The target is an ArnR1-like winged helix-turn-helix domain-containing protein from Nitrososphaeria.

Target sequence: MAKVQNPDDNEATIPKIEDKILEILFTLSNQQTPLTSDDELRAFLTESTGSSNFDIALENLIVGGFVSRIGNDEYKITMNGIDEHSKRNNEGMLF

Starting minibinder sequence: SDLAGLSPSAQKKVKKARKAMRKRAKRIYRENGIEPPDEEADEEELEAFAEAASGEDRAIIRNVINTERELLALVISSLLN

The predicted pose of the binder on its target:
């Protein structure tokens, strides 16, 4: 069986998706419009509907206390999430 | 062009994301009693839209425009990698 590397499945890695979600929600936290929906996040991240990596990434951020789910389907970054966003950016900018 | 470094597939994704951003902006404007601008408004038209408003409405409009610019920049950057 030939192995198949599938770079065309359009699925970004879970850590990369987490970083993008934090970036989006951080951008919104600086504005008067801090809440966004799952569908809006997917559109802004150019993720396909139903992407399992997106779902896992968002859940990781919620479980970690970096993102809050508000009401039915709205999300915002938490203070811990702002701190985590800063930490991840500093680590990525070390080089 | 702003999108020149992107594949046709990536350009379609940017277009879709921009439409979602404009739909979100329209909702915010209406929630604040502001008549939304033309969905196809370009940057110059959006600046004029903001300048024509006053007080709190102008501040809301500028916030929405700035947020869209920042989000669009993030989308384009993510697709260039």
């Amino acid at each position: 069986m030939a192995k198949v590397q599938n770079p065309d499945d359009n699925e970004a890695t879970i850590p990369k998706i987490e970083d993008k979600i934090l970036e989006i929600l951080f951008t919104l936290s600086n504005q008067q419009t801090p809440l966004t929906s799952d569908d809006e996040l997917r559109a802004f991240l150019t993720e396909s509907t139903g992407s399992s990596n997106f779902d896992i990434a968002l859940e990781n951020l919620i479980v970690g206390g970096f993102v809050s789910r508000i009401g039915n389907d709205e999300y915002k970054i938490t203070m811990n999430g702002i701190d985590e966003h800063s930490k991840r950016n500093n680590e990525g900018m070390l080089f | 062009s702003d999108l020149a470094g992107l594949s046709p597939s990536a350009q379609k994704k940017v277009k879709k994301a921009r439409k979602a951003m404009r739909k979100r902006a329209k909702r915010i404007y209406r929630e604040n009693g502001i008549e939304p601008p033309d969905e196809e408004a370009d940057e110059e038209e959006l600046e004029a839209f903001a300048e024509a408003a006053s007080g709190e409405d102008r501040a809301i409009i500028r916030n929405v425009i700035n947020t869209e610019r920042e989000l669009l920049a993030l989308v384009i950057s993510s697709l260039l990698n």

All structures and outcomes described here are computed predictions, and none has been measured in an experiment.

## Round 1: Ser78

Is the S78W variant predicted to bind more strongly than the starting design?

Yes, more strongly, and it becomes the current lead. Ser78, on the binder's third helix, only grazes the target's Lys20. Tryptophan reaches much farther, lying against target Lys20, Ile24 and Leu45 and hydrogen-bonding to Glu23. Its broad ring probably helps by covering nonpolar surface that serine leaves open.

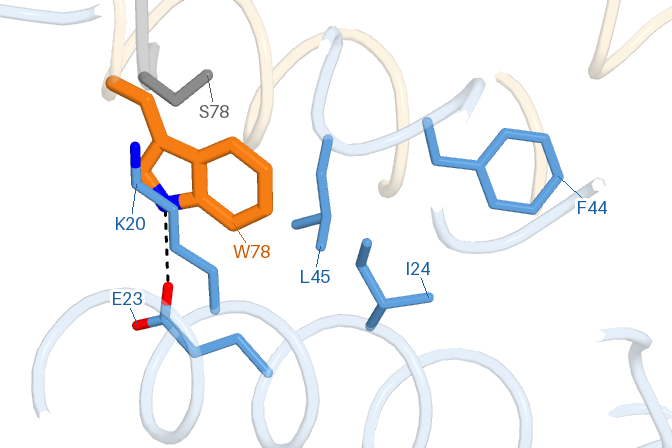
S78W beside target Lys20, Glu23, Ile24 and Leu45, with the old side chain in gray, the new one in orange and target residues in blue. In every panel, a dashed line is a polar contact in that particular model; the description keeps to bonds found in a majority of the models.

## Round 2: Ala20, Met21, Glu70 and Trp78

Weaker or stronger: the binder with A20V/M21S/E70A/W78S?

Neither, by prediction, so the lead stays. Val20 adds target Glu40 and Ala43 to alanine's contact with Phe44, while the shorter Ser21 and Ala70 nearly lose target Phe44 and Thr27, respectively. Ser78 trades the ring's contacts for a hydrogen bond to target Lys20 and contact with Thr46. Gains and losses may cancel, but their shares cannot be separated.

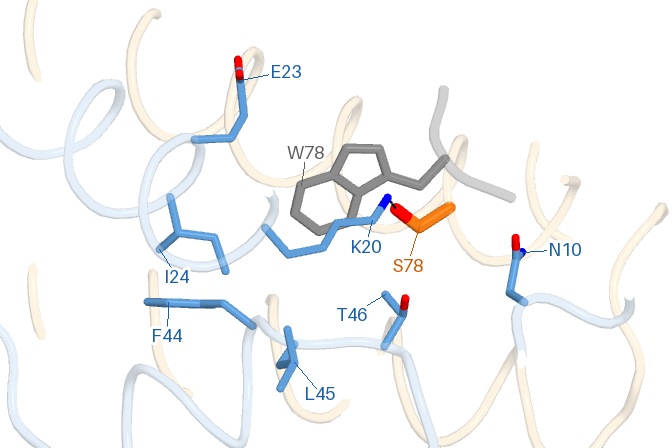
W78S among target residues including Lys20, Glu23, Ile24 and Thr46.

## Round 3: Ala17, Ala20, Asp42 and Asn63

Is this binder improved by A17V/A20I/D42E/N63Q?

It appears so: predicted binding improves, and all four changes join Trp78 in the lead. On the first helix, Val17 rests against target Phe44, which alanine only brushes, and Ile20 meets Glu40 as well as Phe44. Gln63 keeps the contact with target Gln31 and adds a hydrogen bond to the backbone of Asn30. Glu42, in a binder loop, makes no lasting target contact, just like Asp42. Fuller hydrophobic packing around Phe44 is a plausible cause, though this round alone cannot assign credit.

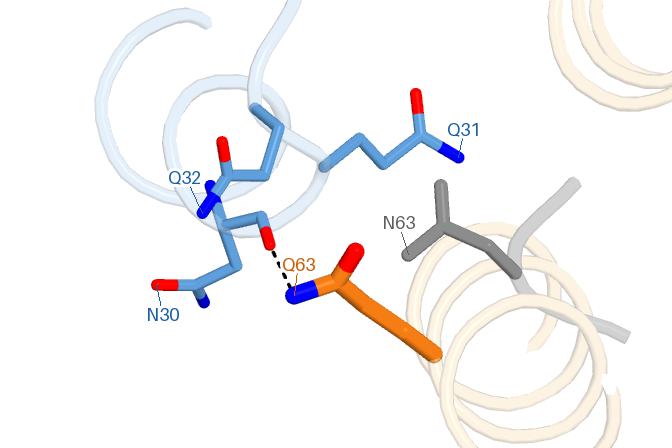
N63Q beside target Asn30, Gln31 and Gln32.

## Round 4: Arg24

Is the R24T variant worse at binding than the current lead?

Yes, far worse in the prediction, and it is dropped. The binder's Arg24 lies against target Leu28 and Pro34, hydrogen-bonds to the backbone of Leu35 and forms a salt bridge with Glu40. Short, uncharged threonine merely touches Glu40. The binder shifts, and a new salt bridge from its Lys16 to target Glu47 does not make up the loss, suggesting that arginine anchors the original arrangement.

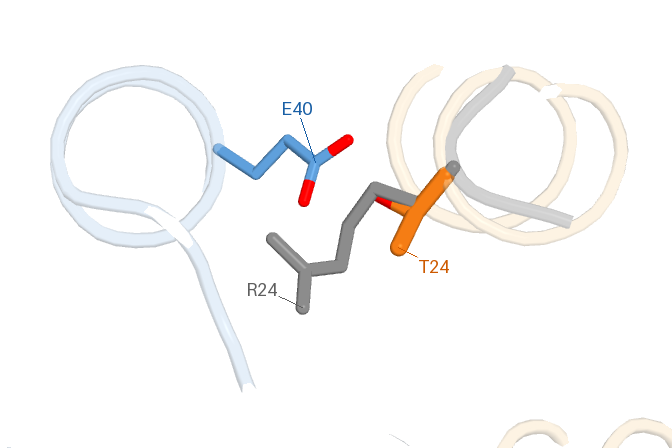
R24T near target Glu40, with the old binder overlaid on the new pose.

## Round 5: Val17

Is the V17S variant a stronger binder than the current lead?

No, it is predicted to be much weaker, so Val17 stays. Valine sits against the target's Phe44, whereas serine only skims Ala43 and Phe44. The binder's Met21 and Thr67 also lose contact with target Leu28. A small polar side chain is probably a poor partner for the aromatic ring.

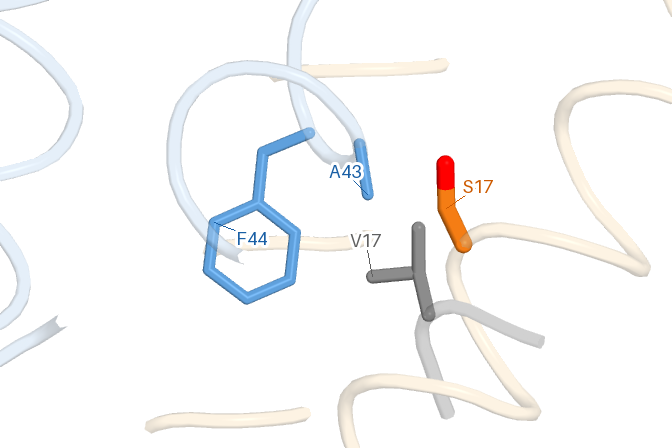
V17S next to target Ala43 and Phe44.

## Round 6: Ile28, Gln63, Leu71 and Val75

Weaker or stronger: the binder with I28S/Q63M/L71Y/V75S?

Far weaker, as computed, and none of the changes is kept. In the lead, Ile28 touches target Gln31, Gln63 engages Asn30 and Gln31, Leu71 lies against Ile24 and Phe44, and Val75 grazes Phe44 and Thr46. The variant cannot be placed reliably on the target, so its contacts are unknown. Tyrosine may crowd the leucine site, but any of the four changes could contribute.

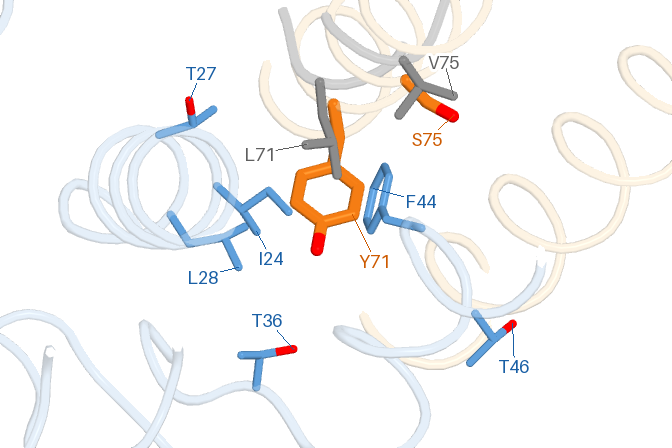
L71Y/V75S with target residues including Ile24, Leu28, Phe44 and Thr46.

## Round 7: Leu79

Is this binder improved by L79Y?

It appears not; predicted binding hardly moves, and leucine stays. Near the end of the third helix, Leu79 rests on target Thr46, while tyrosine only brushes Thr46 and Glu47. New contacts elsewhere may compensate: binder Lys13 hydrogen-bonds to the backbone of target Ala43, and binder Leu74 reaches target Ile24.

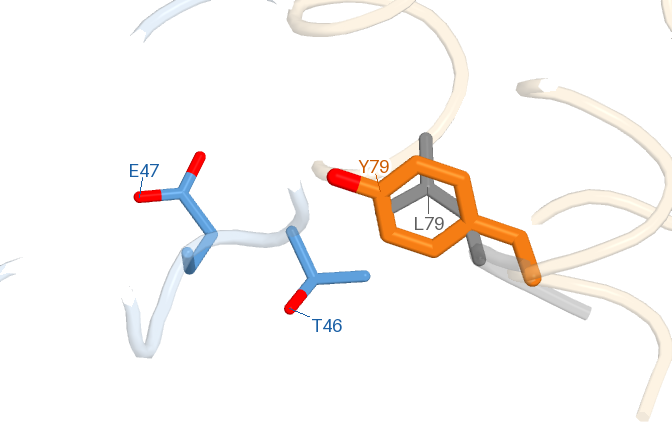
L79Y beside target Thr46 and Glu47.

## Round 8: Val64

Is the V64L variant worse at binding than the current lead?

No, their predicted binding is comparable, and the lead is unchanged. The longer leucine turns a glancing contact with target Gln31 into closer packing. Extra hydrocarbon against this polar side chain seems to be worth little.

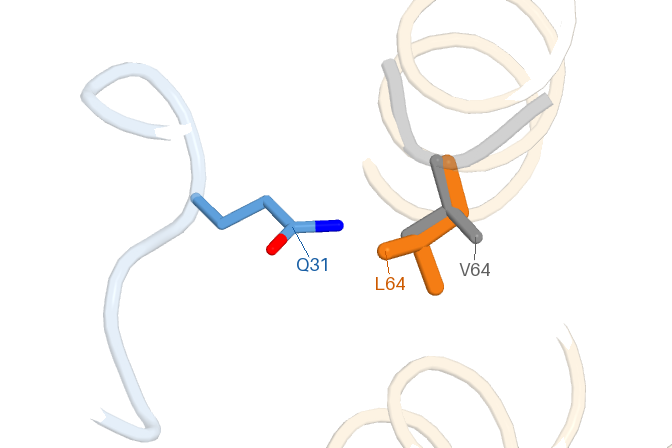
V64L next to target Gln31.

## Round 9: Val17

Is the V17A variant a stronger binder than the current lead?

No, it is modelled as weaker and is set aside. Alanine scarcely reaches the target's Phe44, which valine packs against, and binder Met21 loses target Leu28. Because this undoes just one change from round 3, it shows that Val17 itself contributes in the lead. Serine costs more than alanine, suggesting that both size and nonpolar character matter.

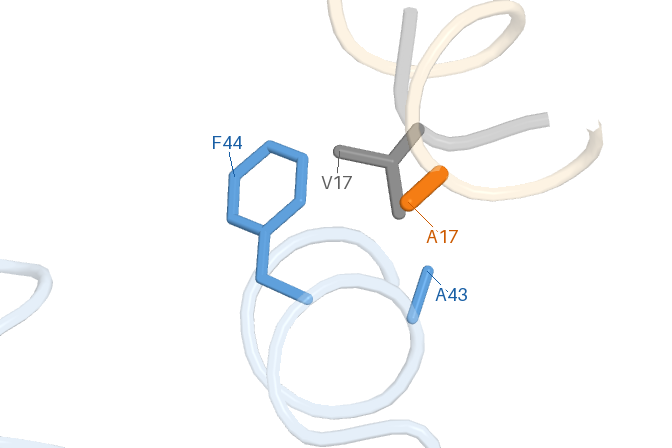
V17A next to target Ala43 and Phe44.

## Round 10: Leu74

Weaker or stronger: the binder with L74R?

Neither, in the prediction, so Leu74 remains. Both side chains lie against target Glu23, and arginine adds a salt bridge to it. A charge pair can bring little net gain when its partners must give up favorable interactions with water, which may be the case here.

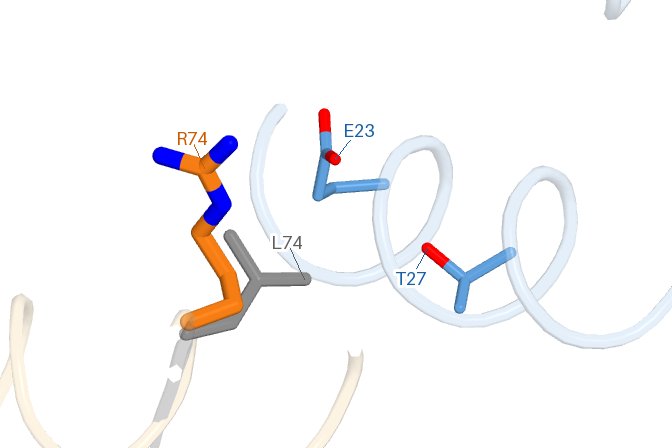
L74R beside target Glu23 and Thr27.

## Round 11: Glu70, Leu71, Leu74 and Leu79

Is this binder improved by E70D/L71Y/L74I/L79K?

It appears not; predicted binding worsens sharply, and the lead stands. Before the changes, Glu70 only skims target Thr27 and Asn30, Leu71 meets Ile24 and Phe44, Leu74 meets Glu23, and Leu79 meets Thr46. The variant yields no trustworthy arrangement, so no new contacts can explain the loss. L71Y also appears in round 6, which makes it a suspect, though neither round isolates it.

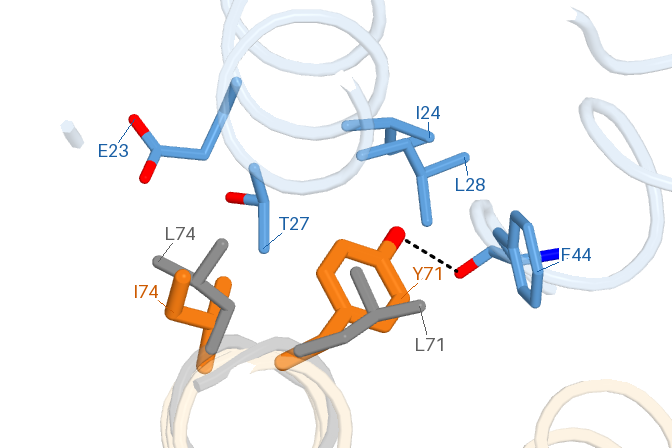
L71Y/L74I with target Glu23, Ile24, Thr27, Leu28 and Phe44.

## Round 12: Ile20, Glu70, Leu74 and Asn81

Is the I20W/E70L/L74Y/N81D variant worse at binding than the current lead?

Yes, it is predicted to be far worse, and it is discarded. Trp20 adds target Ala43 to isoleucine's contacts with Glu40 and Phe44. Leu70 sits more firmly on target Thr27, Tyr74 adds a hydrogen bond to Glu23, and binder position 81 has no stable target contact either way. These contacts do not explain the loss. Tryptophan might be too bulky, but it is not tested alone.

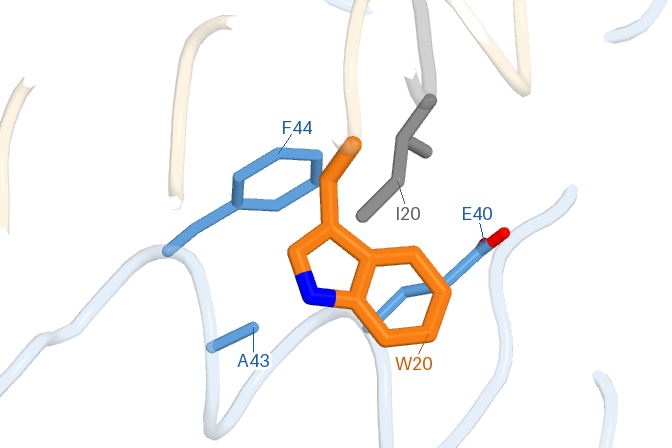
I20W beside target Glu40, Ala43 and Phe44.

## Round 13: Gln63

Is the Q63A variant a stronger binder than the current lead?

No, the two are computed to be about equivalent, and Gln63 stays. Alanine gives up the hydrogen bond to the backbone of target Asn30 and most of the contact with Asn30 and Gln31, while binder Ile60 picks up target Gln32. The hydrogen bond gained in round 3 therefore looks dispensable.

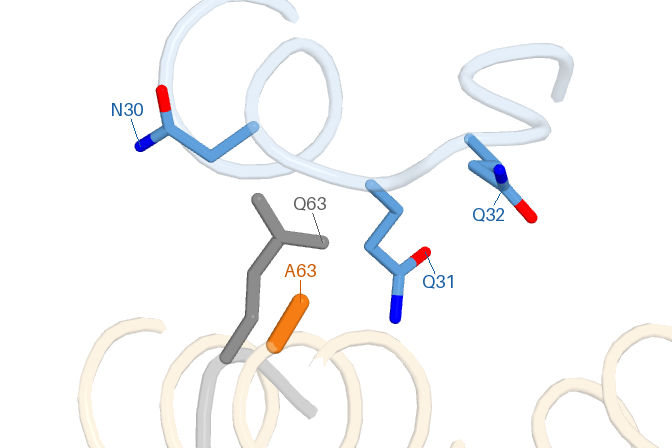
Q63A beside target Asn30, Gln31 and Gln32.

## Round 14: Leu71

Weaker or stronger: the binder with L71E?

Much weaker, by prediction, so leucine is retained. Leu71 lies against the target's hydrophobic Ile24 and Phe44. Glutamate loses Ile24 and sits against target Thr27, Leu28 and Phe44, where burying a charge is probably costly. The binder's Arg24 also loses its hydrogen bond to target Leu35 and its salt bridge with Glu40, so the disruption seems to spread.

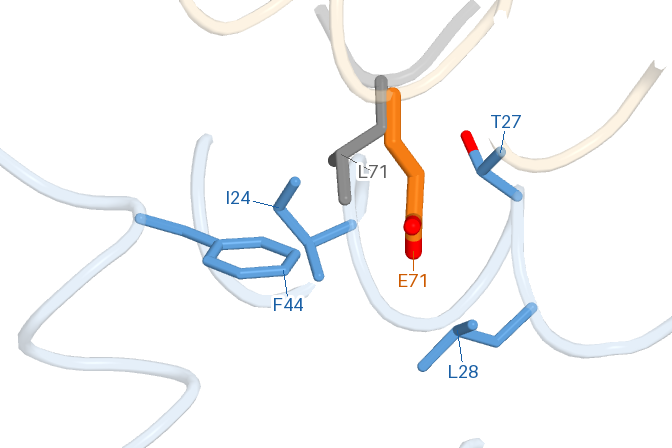
L71E among target Ile24, Thr27, Leu28 and Phe44.

## Round 15: Thr67

Is this binder improved by T67Y?

It appears not; modelled binding falls steeply, and the change is rejected. Thr67, on the third helix, nestles against target Thr27, Leu28 and Gln31. Tyrosine leaves these for Asn30, probably because its ring cannot fit the space that threonine fills.

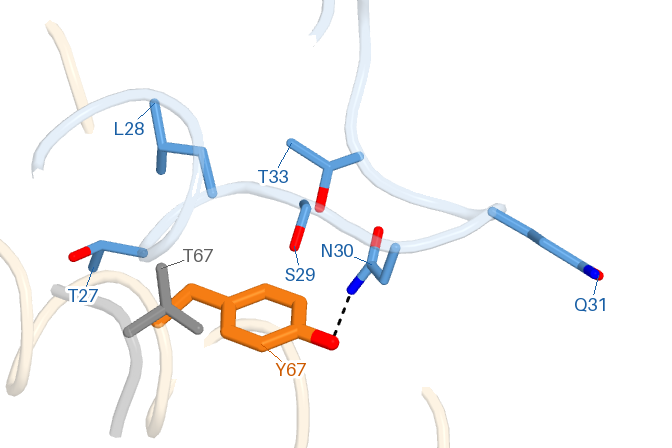
T67Y with target residues including Thr27, Leu28, Asn30 and Gln31.

## Round 16: Lys16

Is the K16R variant worse at binding than the current lead?

No, they are predicted to be comparable, and Lys16 stays. Either side chain only grazes target Ala43. Exchanging one long, positive residue for another at the edge of the interface seems to matter little.

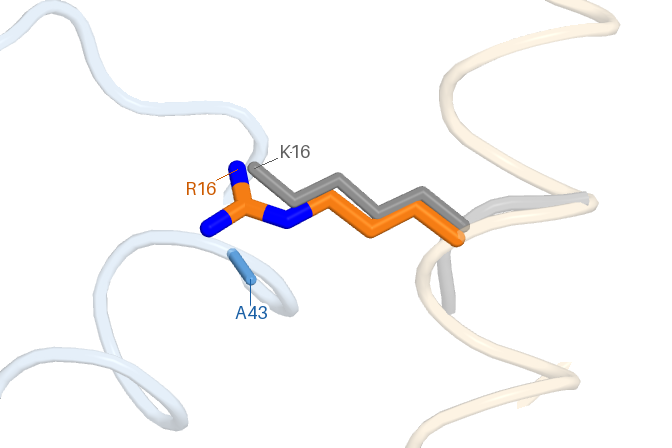
K16R near target Ala43.

## The resulting design

The best design overall is the lead from round 3, carrying A17V/A20I/D42E/N63Q/S78W. It is predicted to bind far better than the starting design, and its interface is modelled with confidence.

Final sequence: SDLAGLSPSAQKKVKKVRKIMRKRAKRIYRENGIEPPDEEAEEEELEAFAEAASGEDRAIIRQVINTERELLALVISWLLN

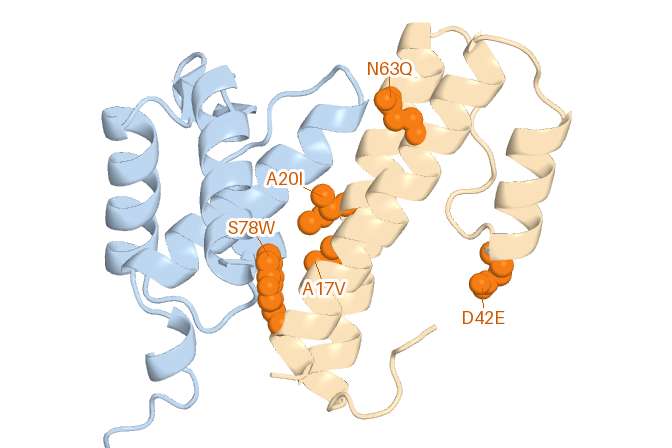
The whole final complex, with the target in pale blue, the binder in pale orange and the side chains that differ from the start as orange spheres.

## What does this target want from a binder?

The predictions favor well-fitted nonpolar side chains around the target's Ile24, Leu28 and Phe44. The binder supplies Val17, Ile20 and Met21 from its first helix and Leu71 from its third, with single changes directly supporting Val17 and Leu71. They also favor a long, positive Arg24 that reaches target Glu40 and the Leu35 backbone, and a compact Thr67 against target Thr27, Leu28 and Gln31. The large aromatic Trp78 helps near target Lys20, Glu23 and Ile24, although serine does about as well when accompanied by the other changes of round 2.

Binder positions 16, 63, 64, 74 and 79 tolerate the single changes tried, and an added contact or salt bridge there brings no predicted gain. The predictions argue against shrinking Val17, especially to a polar residue, replacing Arg24 with a short neutral one, placing a bulky ring at 67 or putting a negative charge at 71. Tyrosine at 71 and tryptophan at 20 also call for caution, though each is seen only alongside other changes.